# Fitting a nanobody to a LIM domain

A small zinc-binding fold poses an awkward chemical problem. Much of its surface is loop, where polar groups and oily side chains lie close together, and a binder must compensate for the water it displaces. The target here was a LIM zinc-binding domain-containing protein from Tylenchina.

Target sequence: MNFSSGPRRKICYLCKQPIDVMAPKVEIQRQTVHKECFRCCICDEHLLPGYCAMDDGLCQIDFLFNHFGPLWFCHKHMMLGSGEKLEMLKQKMRNAGVNIA

Starting nanobody: QVQLQESGGGLVQAGGSLRLSCTYSGQTSSIQVSGWFRQAPGKERETVATIFSSDGRTQYADAVKGRFTISRDNAKDTVYLEMNSLKPEDTAVYYCASVSLRGNRITKPNWGQGTQVTVSS

In silico complex, binder last:
């Protein structure tokens, strides 16, 4: 069997790399991601569909999306106030050497 | 709109137990996740426990695992936090919170006013 005319492999929405056919993957909001990439943007804890959330107040902030991609939060962080999450994310960016004017 | 009211706090000796209650009112059918949080003086608010409406799955902070239990009574629109083997370190104002999700986004976070729990040694 060959794949010369078949569909391209799915691209992980988080890391933007191809997902190997046998790699563990997760479908979330009609997007496919590596299971290993699906982590809380604050603490990097591995996430499960149905037990994590995005934040409506943060989802439109471009510098966060550009650095982290889609912003998913674990159970420890998802229910914190949007301002608290924002400050934690800014600190994580500063700790990684990212200049956020 | 969802309103929350905590009750059940108080003074208890170390090793003792308390049960906190959080009663919801308003558009409670939209609540998908409920939780308990706590804030000690001079510290940041931290998550204690969460419960998901869809399947009742629970998650706990490491510091309270095995000692605290979150549960839900949908008929009474009430979420409980059963606290056992209490330690002075558990002293804090305890808040309940609830969220509604739309497409996996938190759109209506609601917080209660808080109830004081004091654990004496």
């Amino acid at each position: 069997m060959n794949f010369s005319s078949g569909p391209r492999r799915k691209i992980c929405y988080l890391c933007k790399q191809p997902i190997d056919v046998m790699a563990p993957k997760v479908e979330i909001q009609r997007q496919t991601v590596h299971k290993e990439c699906f982590r809380c943007c604050i603490c990097d804890e591995h996430l499960l569909p149905g037990y994590c959330a995005m934040d409506d107040g943060l989802c439109q902030i471009d510098f966060l999306f550009n650095h982290f991609g889609p912003l998913w939060f674990c159970h420890k962080h998802m229910m914190l106030g949007s301002g608290e999450k924002l400050e934690m994310l800014k600190q994580k960016m500063r700790n990684a050497g990212v200049n956020i004017a | 709109q969802v309103q929350l009211q905590e009750s059940g706090g108080g003074l208890v000796q170390a090793g003792g137990s308390l049960r906190l209650s959080c009663t919801y009112s308003g558009q409670t059918s939209s609540i998908q996740v409920s939780g308990w949080f706590r804030q000690a003086p001079g510290k940041e608010r931290e998550t204690v426990a969460t419960i998901f409406s869809s399947d009742g799955r629970t998650q706990y902070a490491d510091a309270v695992k095995g000692r605290f239990t979150i549960s839900r009574d949908n008929a009474k629109d009430t979420v409980y936090l059963e606290m056992n083997s209490l330690k002075p370190e558990d002293t804090a104002v305890y808040y309940c919170a609830s969220v509604s999700l739309r497409g996996n986004r938190i759109t209506k976070p609601n917080w209660g006013q808080g109830t004081q729990v004091t654990v004496s040694s």

All structures and binding effects were predicted by computer, not measured. A script chose the edits, and each variant was compared with the parent sequence, meaning the best design up to then. Residues are numbered sequentially along each chain, not by an antibody scheme.

## Glutamate in place of Arg105, asparagine in place of Ile106

With these CDR3 edits in place, the binder was predicted to underperform the parent sequence. Neither it nor the starting design could be placed reliably on the target, so contacts offered no explanation.

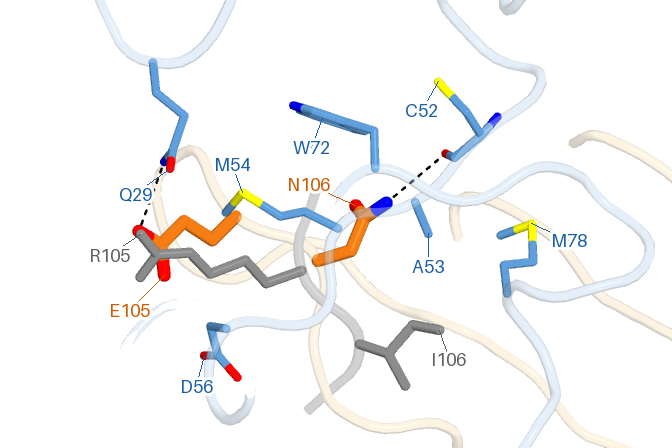
Binder Glu105 and Asn106 near target Met54, Asp56 and Met78, with old side chains gray, new ones orange and target residues blue. Dashes in these pictures mark polar contacts in a single prediction; the description keeps to bonds found in a majority of the models.

## Glutamate in place of Ile106

Predicted binding by the Glu106 variant trailed that of the parent sequence. Its position was again uncertain, though the loss hinted that binder position 106 preferred a nonpolar side chain.

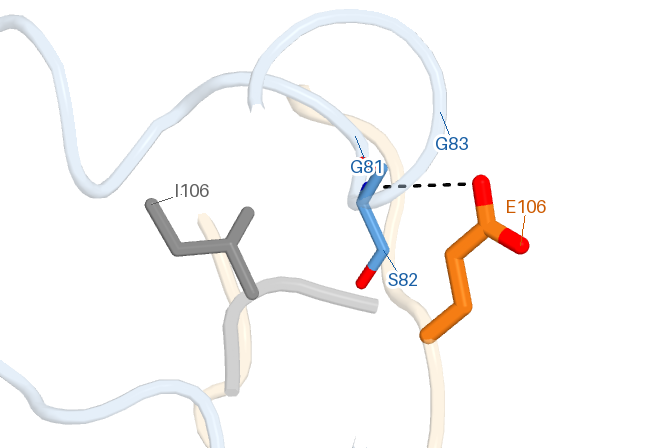
Binder Glu106 near target Gly81, Ser82 and Gly83, with the old binder laid onto the new pose.

## Leucine in place of Phe52, glutamine in place of Arg105

This variant was scored against the parent sequence, and its predicted binding was judged worse. No dependable structure emerged, and neither edit could be singled out.

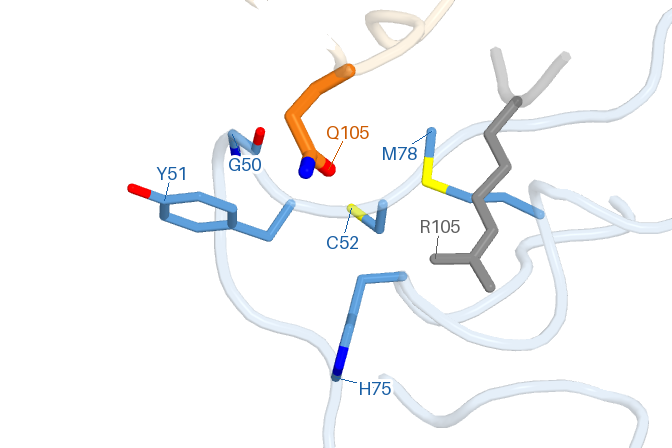
Binder Gln105 near target Tyr51, His75 and Met78, with the old binder laid onto the new pose.

## Tyrosine in place of Gln32, aspartate in place of Asn104

My read on this pair: probably a gain in modelled affinity. Both edits were carried forward.

The binder now settled into a defined position. In CDR1, its Tyr32 hydrogen-bonded to the backbone of target Gly50, Tyr51 and Cys52 and lay against Gly50 and Met78. Tyrosine suits such mixed surfaces, having both a ring and a hydroxyl. Binder Asp104 hydrogen-bonded to target Gln29, touched Trp72 and paired backbones with Met54. Either edit, or both, could have driven the gain.

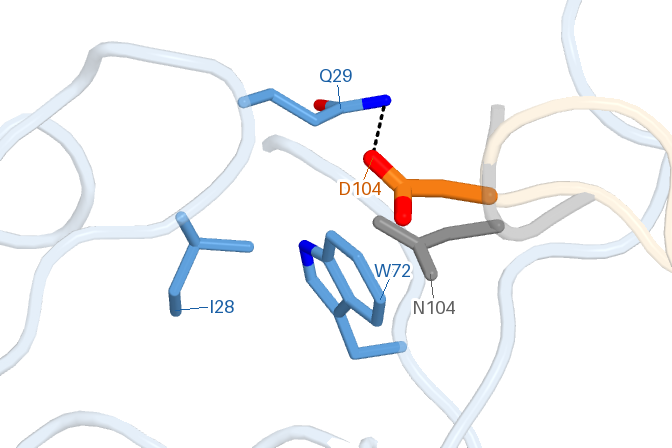
Binder Asp104 near target Ile28, Gln29 and Trp72.

## Threonine in place of Tyr32, histidine in place of Gln59, methionine in place of Ala97

For this variant, computed affinity declined sharply, and the binding mode became uncertain. Threonine was probably too short to replace the hydrogen bonds of binder Tyr32. However, binder Gln59 had hydrogen-bonded to target His75, and binder Ala97 had grazed target Met79, so those edits may also have mattered.

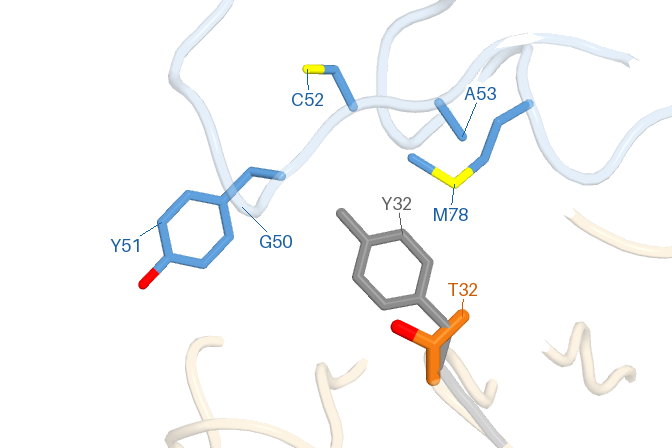
Binder Thr32, laid onto the earlier pose, near target Gly50, Tyr51, Cys52 and Met78.

## Valine in place of Tyr32, leucine in place of Phe52, tyrosine in place of Asp104

With these edits, the binder was predicted to underperform the parent sequence badly, and no reliable complex emerged. They removed both newly gained side chains and the ring of binder Phe52, which had rested against target Tyr51, His75 and Met78. Any of these losses could have contributed.

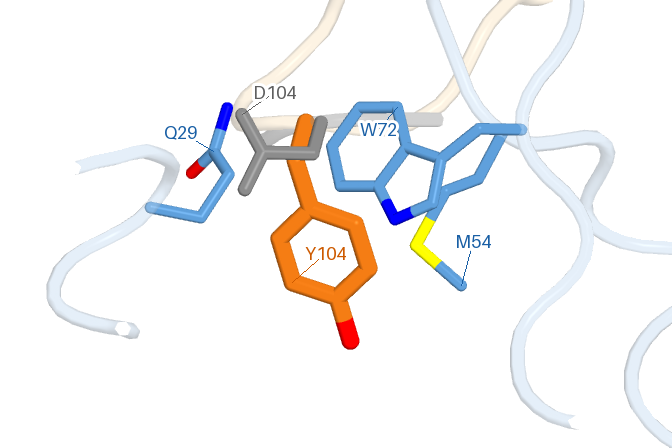
Binder Tyr104 near target Gln29, Met54 and Trp72.

## Leucine in place of Phe52

Modelled binding by the Leu52 variant trailed that of the parent sequence, and its placement was unclear. Leucine kept this CDR2 position hydrophobic, so target Tyr51, His75 and Met78 apparently also favored phenylalanine's broad, flat shape.

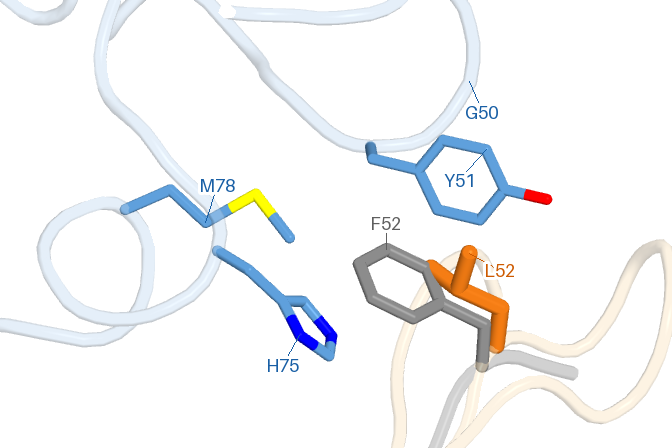
Binder Leu52 near target Tyr51, His75 and Met78.

## Histidine in place of Phe52

Scored against the parent sequence, the His52 variant was predicted to bind far worse, with no trustworthy structure. Histidine is flat but smaller and more polar than phenylalanine. Together with the leucine result, this suggested a need for a ring that was also nonpolar.

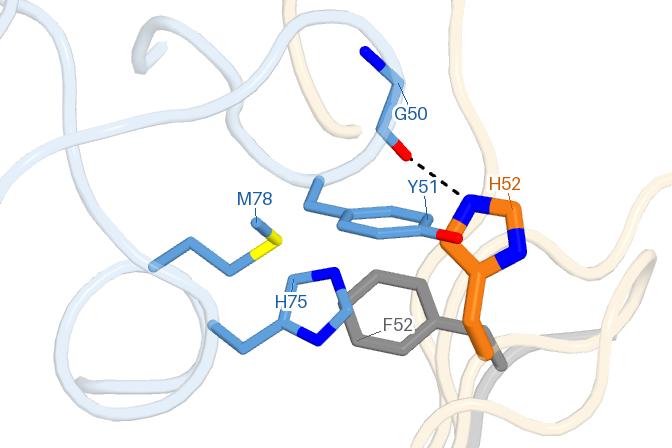
Binder His52 near target Tyr51, His75 and Met78.

## Glutamate in place of Ser34, lysine in place of Arg57

My read on these edits: probably no real difference in predicted affinity. Binder position 34 still only brushed target Met79, and lysine, long and positive like arginine, still leaned on target Tyr51. Neither edit was kept.

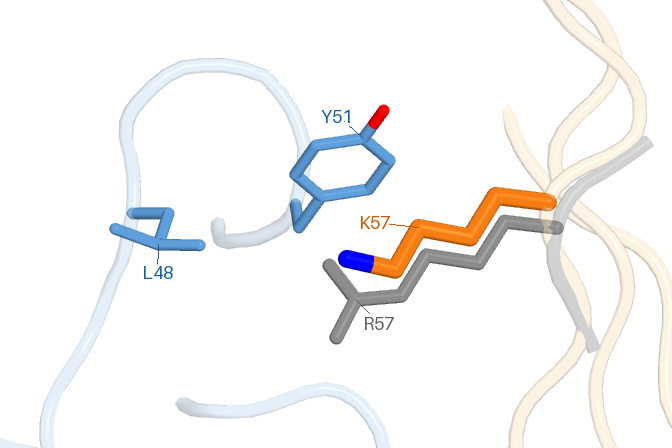
Binder Lys57 near target Leu48 and Tyr51.

## Alanine in place of Arg57, threonine in place of Ala97, arginine in place of Leu101

For this variant, computed affinity held steady, and the parent sequence stayed. Even alanine at binder position 57 touched target Tyr51. Binder Thr97 met target Met79 more fully, while binder position 101 remained peripheral. Elsewhere, binder Arg45 gained a salt bridge to target Glu84, but binder Phe37 and Arg105 lost contact with target Met79 and Met54, respectively. These changes may have cancelled out.

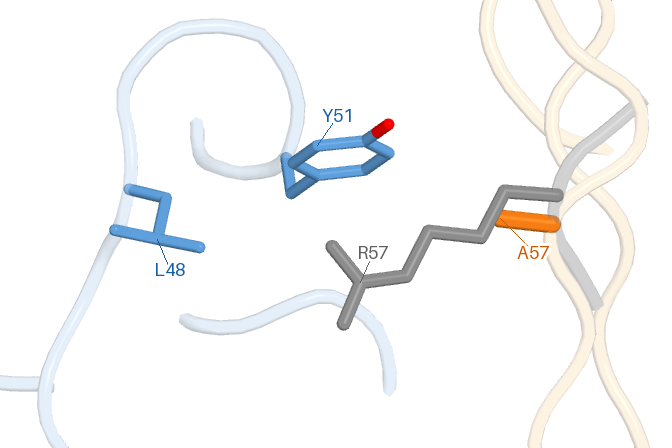
Binder Ala57 near target Leu48 and Tyr51.

## Lysine in place of Arg57, phenylalanine in place of Ile106, glycine in place of Thr107

With these edits, the binder was expected to fall far short of the parent sequence, and its position became unresolved. Binder Ile106 had paired backbones with target Met54 while fitting against Asp55 and Met78, where phenylalanine may have been too bulky. Binder Thr107 had made no steady contact, but glycine could have loosened the loop. The lysine had been tolerated earlier.

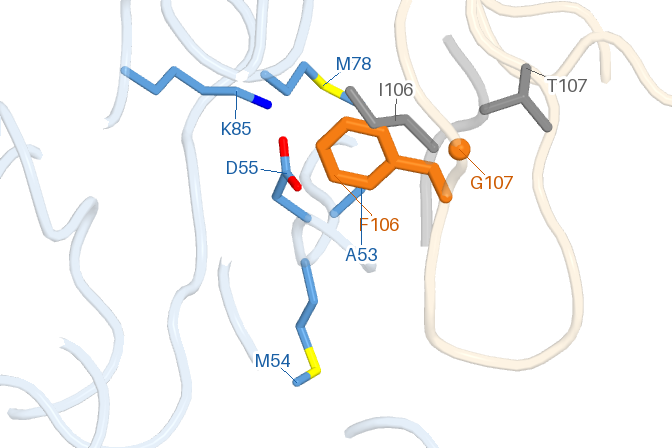
Binder Phe106 and Gly107 near target Met54, Asp55 and Met78.

## Valine in place of Ile106

Predicted binding by the Val106 variant far surpassed that of the parent sequence, and the edit was carried forward.

Valine, one carbon smaller, gave up contact with target Asp55, kept Met78 and extended the backbone pairing from Met54 to Asp56. Binder Pro109 also gained contact with target Met79 and Gly81, although binder Tyr32 stopped resting on target Gly50. The smaller side chain plausibly let CDR3 lie closer along the target chain.

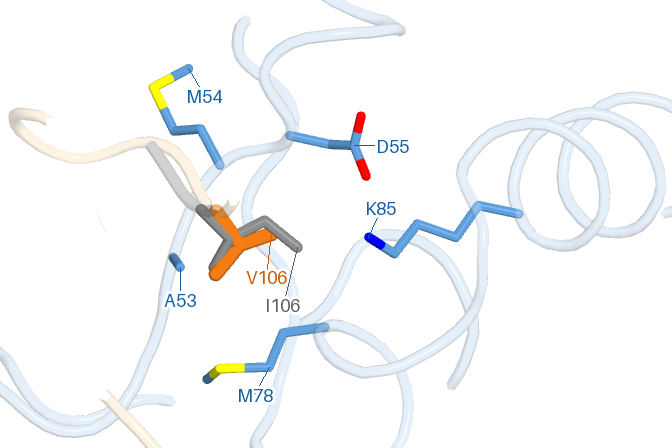
Binder Val106 near target Ala53, Met54, Asp55 and Met78.

## Leucine in place of Val33, lysine in place of Ser54, tyrosine in place of Arg105

This variant was scored against the parent sequence, and its computed binding was judged better. All three edits were kept.

Binder Leu33 reached target His75 while retaining Met78 and Met79. Where serine had made no lasting contact, binder Lys54 lay along target Gly50 and Tyr51 and hydrogen-bonded to the Gly50 backbone. Binder Tyr105 lost arginine's salt bridge to target Asp56 but covered Asp55 as well as Met54, Asp56 and Cys59. Broader packing may have outweighed that loss and a lost hydrogen bond from binder Gln59 to target His75, though no edit was tested alone.

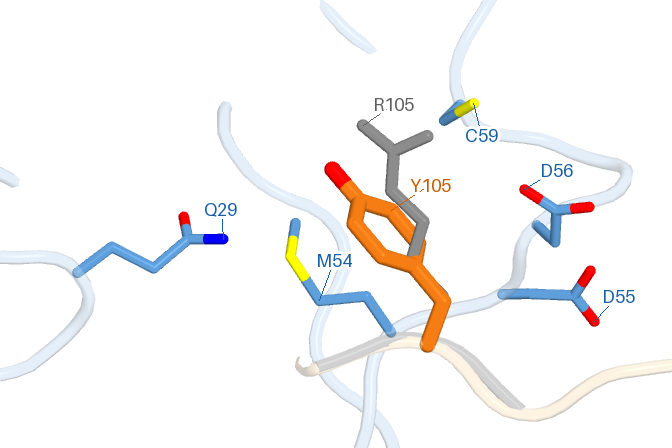
Binder Tyr105 near target Met54, Asp55, Asp56 and Cys59.

## Tyrosine in place of Leu33, isoleucine in place of Tyr105

My read on this pair: probably a large loss in predicted affinity. The variant could not be placed with confidence. Tyrosine may have crowded target His75, Met78 and Met79, or isoleucine may have covered too little of the target loop around Asp56.

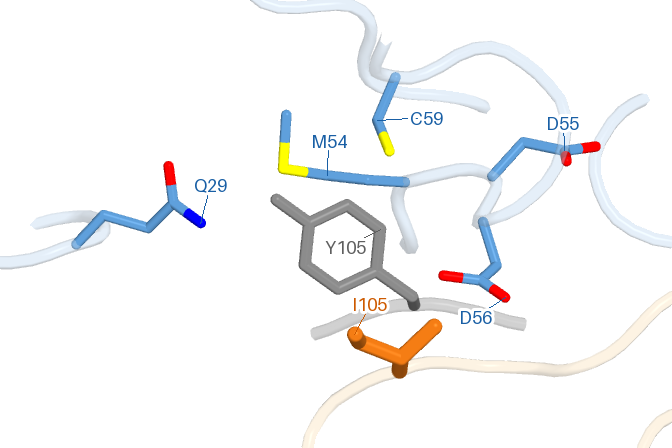
Binder Ile105, laid onto the earlier pose, near target Met54, Asp55, Asp56 and Cys59.

## Threonine in place of Ser53

For the Thr53 variant, modelled affinity held steady, and the edit was dropped. Neither side chain consistently touched the target, so the extra methyl group probably had little to act on.

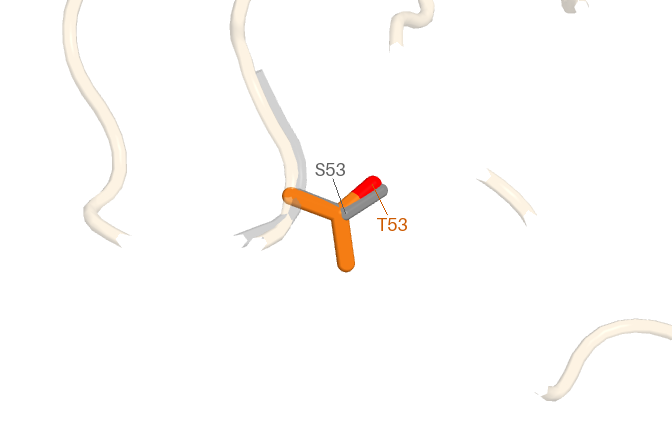
Binder Thr53, with no target residue close enough to draw.

## Isoleucine in place of Lys54, glutamate in place of Asp104

With these edits, the binder was predicted to underperform the parent sequence. Isoleucine, lacking lysine's reach and amine, lost the contacts with target Gly50 and Tyr51. Glutamate kept the hydrogen bonds to target Gln29 and Met54, though it no longer packed against the latter. Losing the lysine seemed the likelier cause.

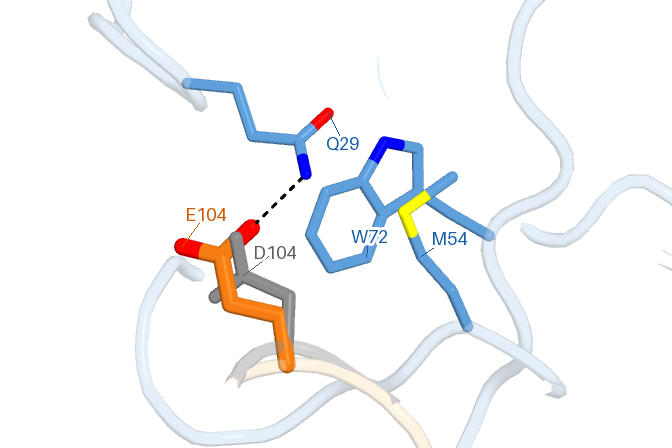
Binder Glu104 near target Gln29, Met54 and Trp72.

## Serine in place of Gln59

Computed binding by the Ser59 variant resembled that of the parent sequence, which was retained. Both side chains touched target His75, and with glutamine's hydrogen bond already gone, there was perhaps little to lose.

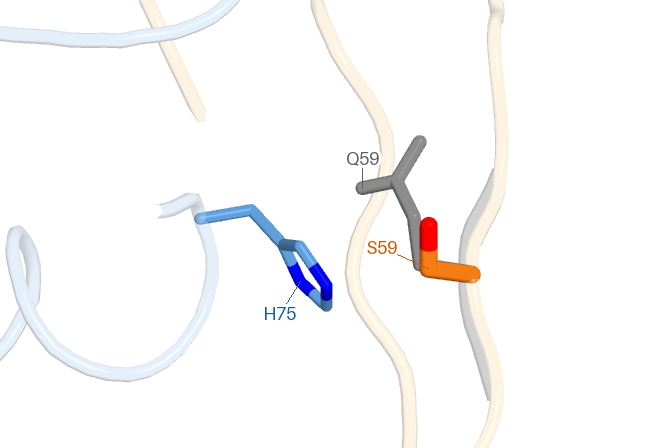
Binder Ser59 near target His75.

## Leucine in place of Phe52, tyrosine in place of Arg57, phenylalanine in place of Tyr105

Scored against the parent sequence, this variant was predicted to bind worse. Binder Leu52 no longer reached target Met78, and binder Phe105, lacking a hydroxyl, lost target Cys59. Binder Tyr57 added contact with target His75. Elsewhere, hydrogen bonds shifted, and those to the backbone of target Gly50 and Cys52 disappeared. The result fitted leucine's earlier showing without isolating it.

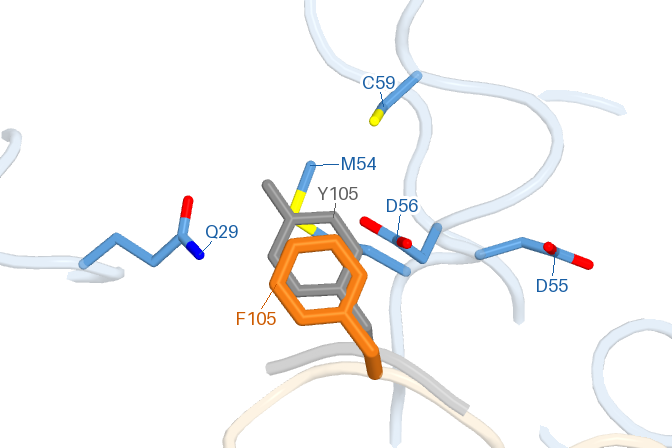
Binder Phe105 near target Met54, Asp55, Asp56 and Cys59.

## Glutamine in place of Ala97, serine in place of Val99

My read on these edits: probably a large loss in computed affinity. Binder Val99 had nestled against target Met78 and Met79, whereas serine only grazed Met79. Binder Gln97 gained a hydrogen bond to the target Met79 backbone, and binder Arg102 a salt bridge to target Asp56, but hydrogen bonds to target Gly50 and His75 vanished. The new polar contacts apparently could not replace those bonds and the hydrophobic packing.

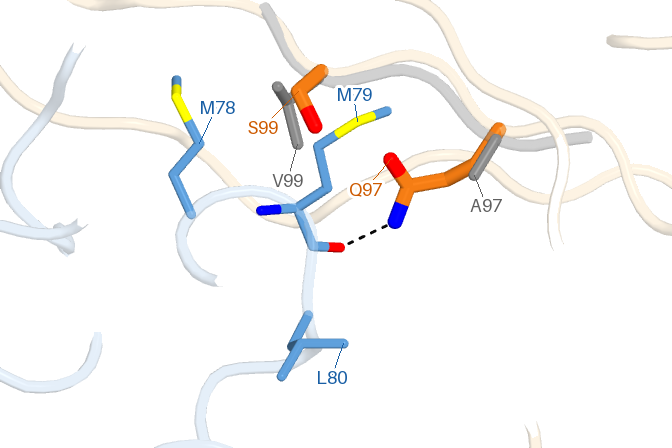
Binder Gln97 and Ser99 near target Met78, Met79 and Leu80.

## The resulting design and what the target wants

The best design carried Tyr32, Leu33, Lys54, Asp104, Tyr105 and Val106. It was predicted to bind far better than the start, with a confidently modelled interface.

Final sequence: QVQLQESGGGLVQAGGSLRLSCTYSGQTSSIYLSGWFRQAPGKERETVATIFSKDGRTQYADAVKGRFTISRDNAKDTVYLEMNSLKPEDTAVYYCASVSLRGDYVTKPNWGQGTQVTVSS

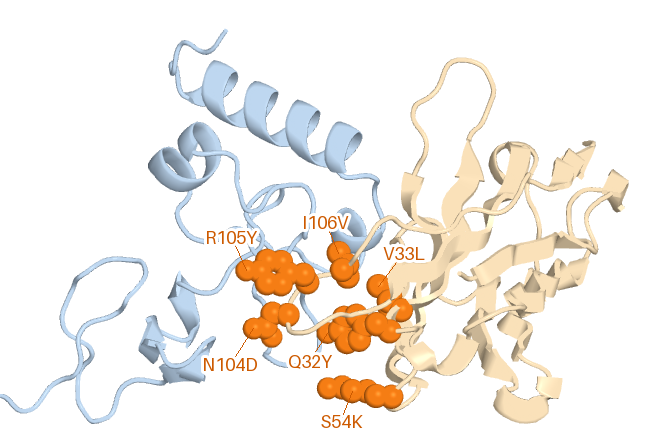
The whole final complex, with the target pale blue, the binder pale orange and side chains that differ from the start as orange spheres.

The predictions favor nonpolar cover over target Met78 and Met79: phenylalanine at binder position 52 and modest aliphatic side chains at 33, 99 and 106. They also favor hydrogen bonds to the target's loop backbone. Binder Tyr32 and Lys54 supply these through their side chains, while binder Asp104 and Val106 pair main chains with the target. Between that pair, binder Tyr105 spreads a ring over the loop, and the acid at 104 meets target Gln29. Valine at 106 had the clearest individual support, while binder positions 53, 57 and 59 tolerated some change.

The predictions argue against leucine or histidine at binder position 52 and glutamate at 106. Less directly, since the edits came in groups, they discourage shortening Tyr32, replacing Lys54, adding bulky rings at 33 or 106, and trading the packing of Val99 for polar contacts.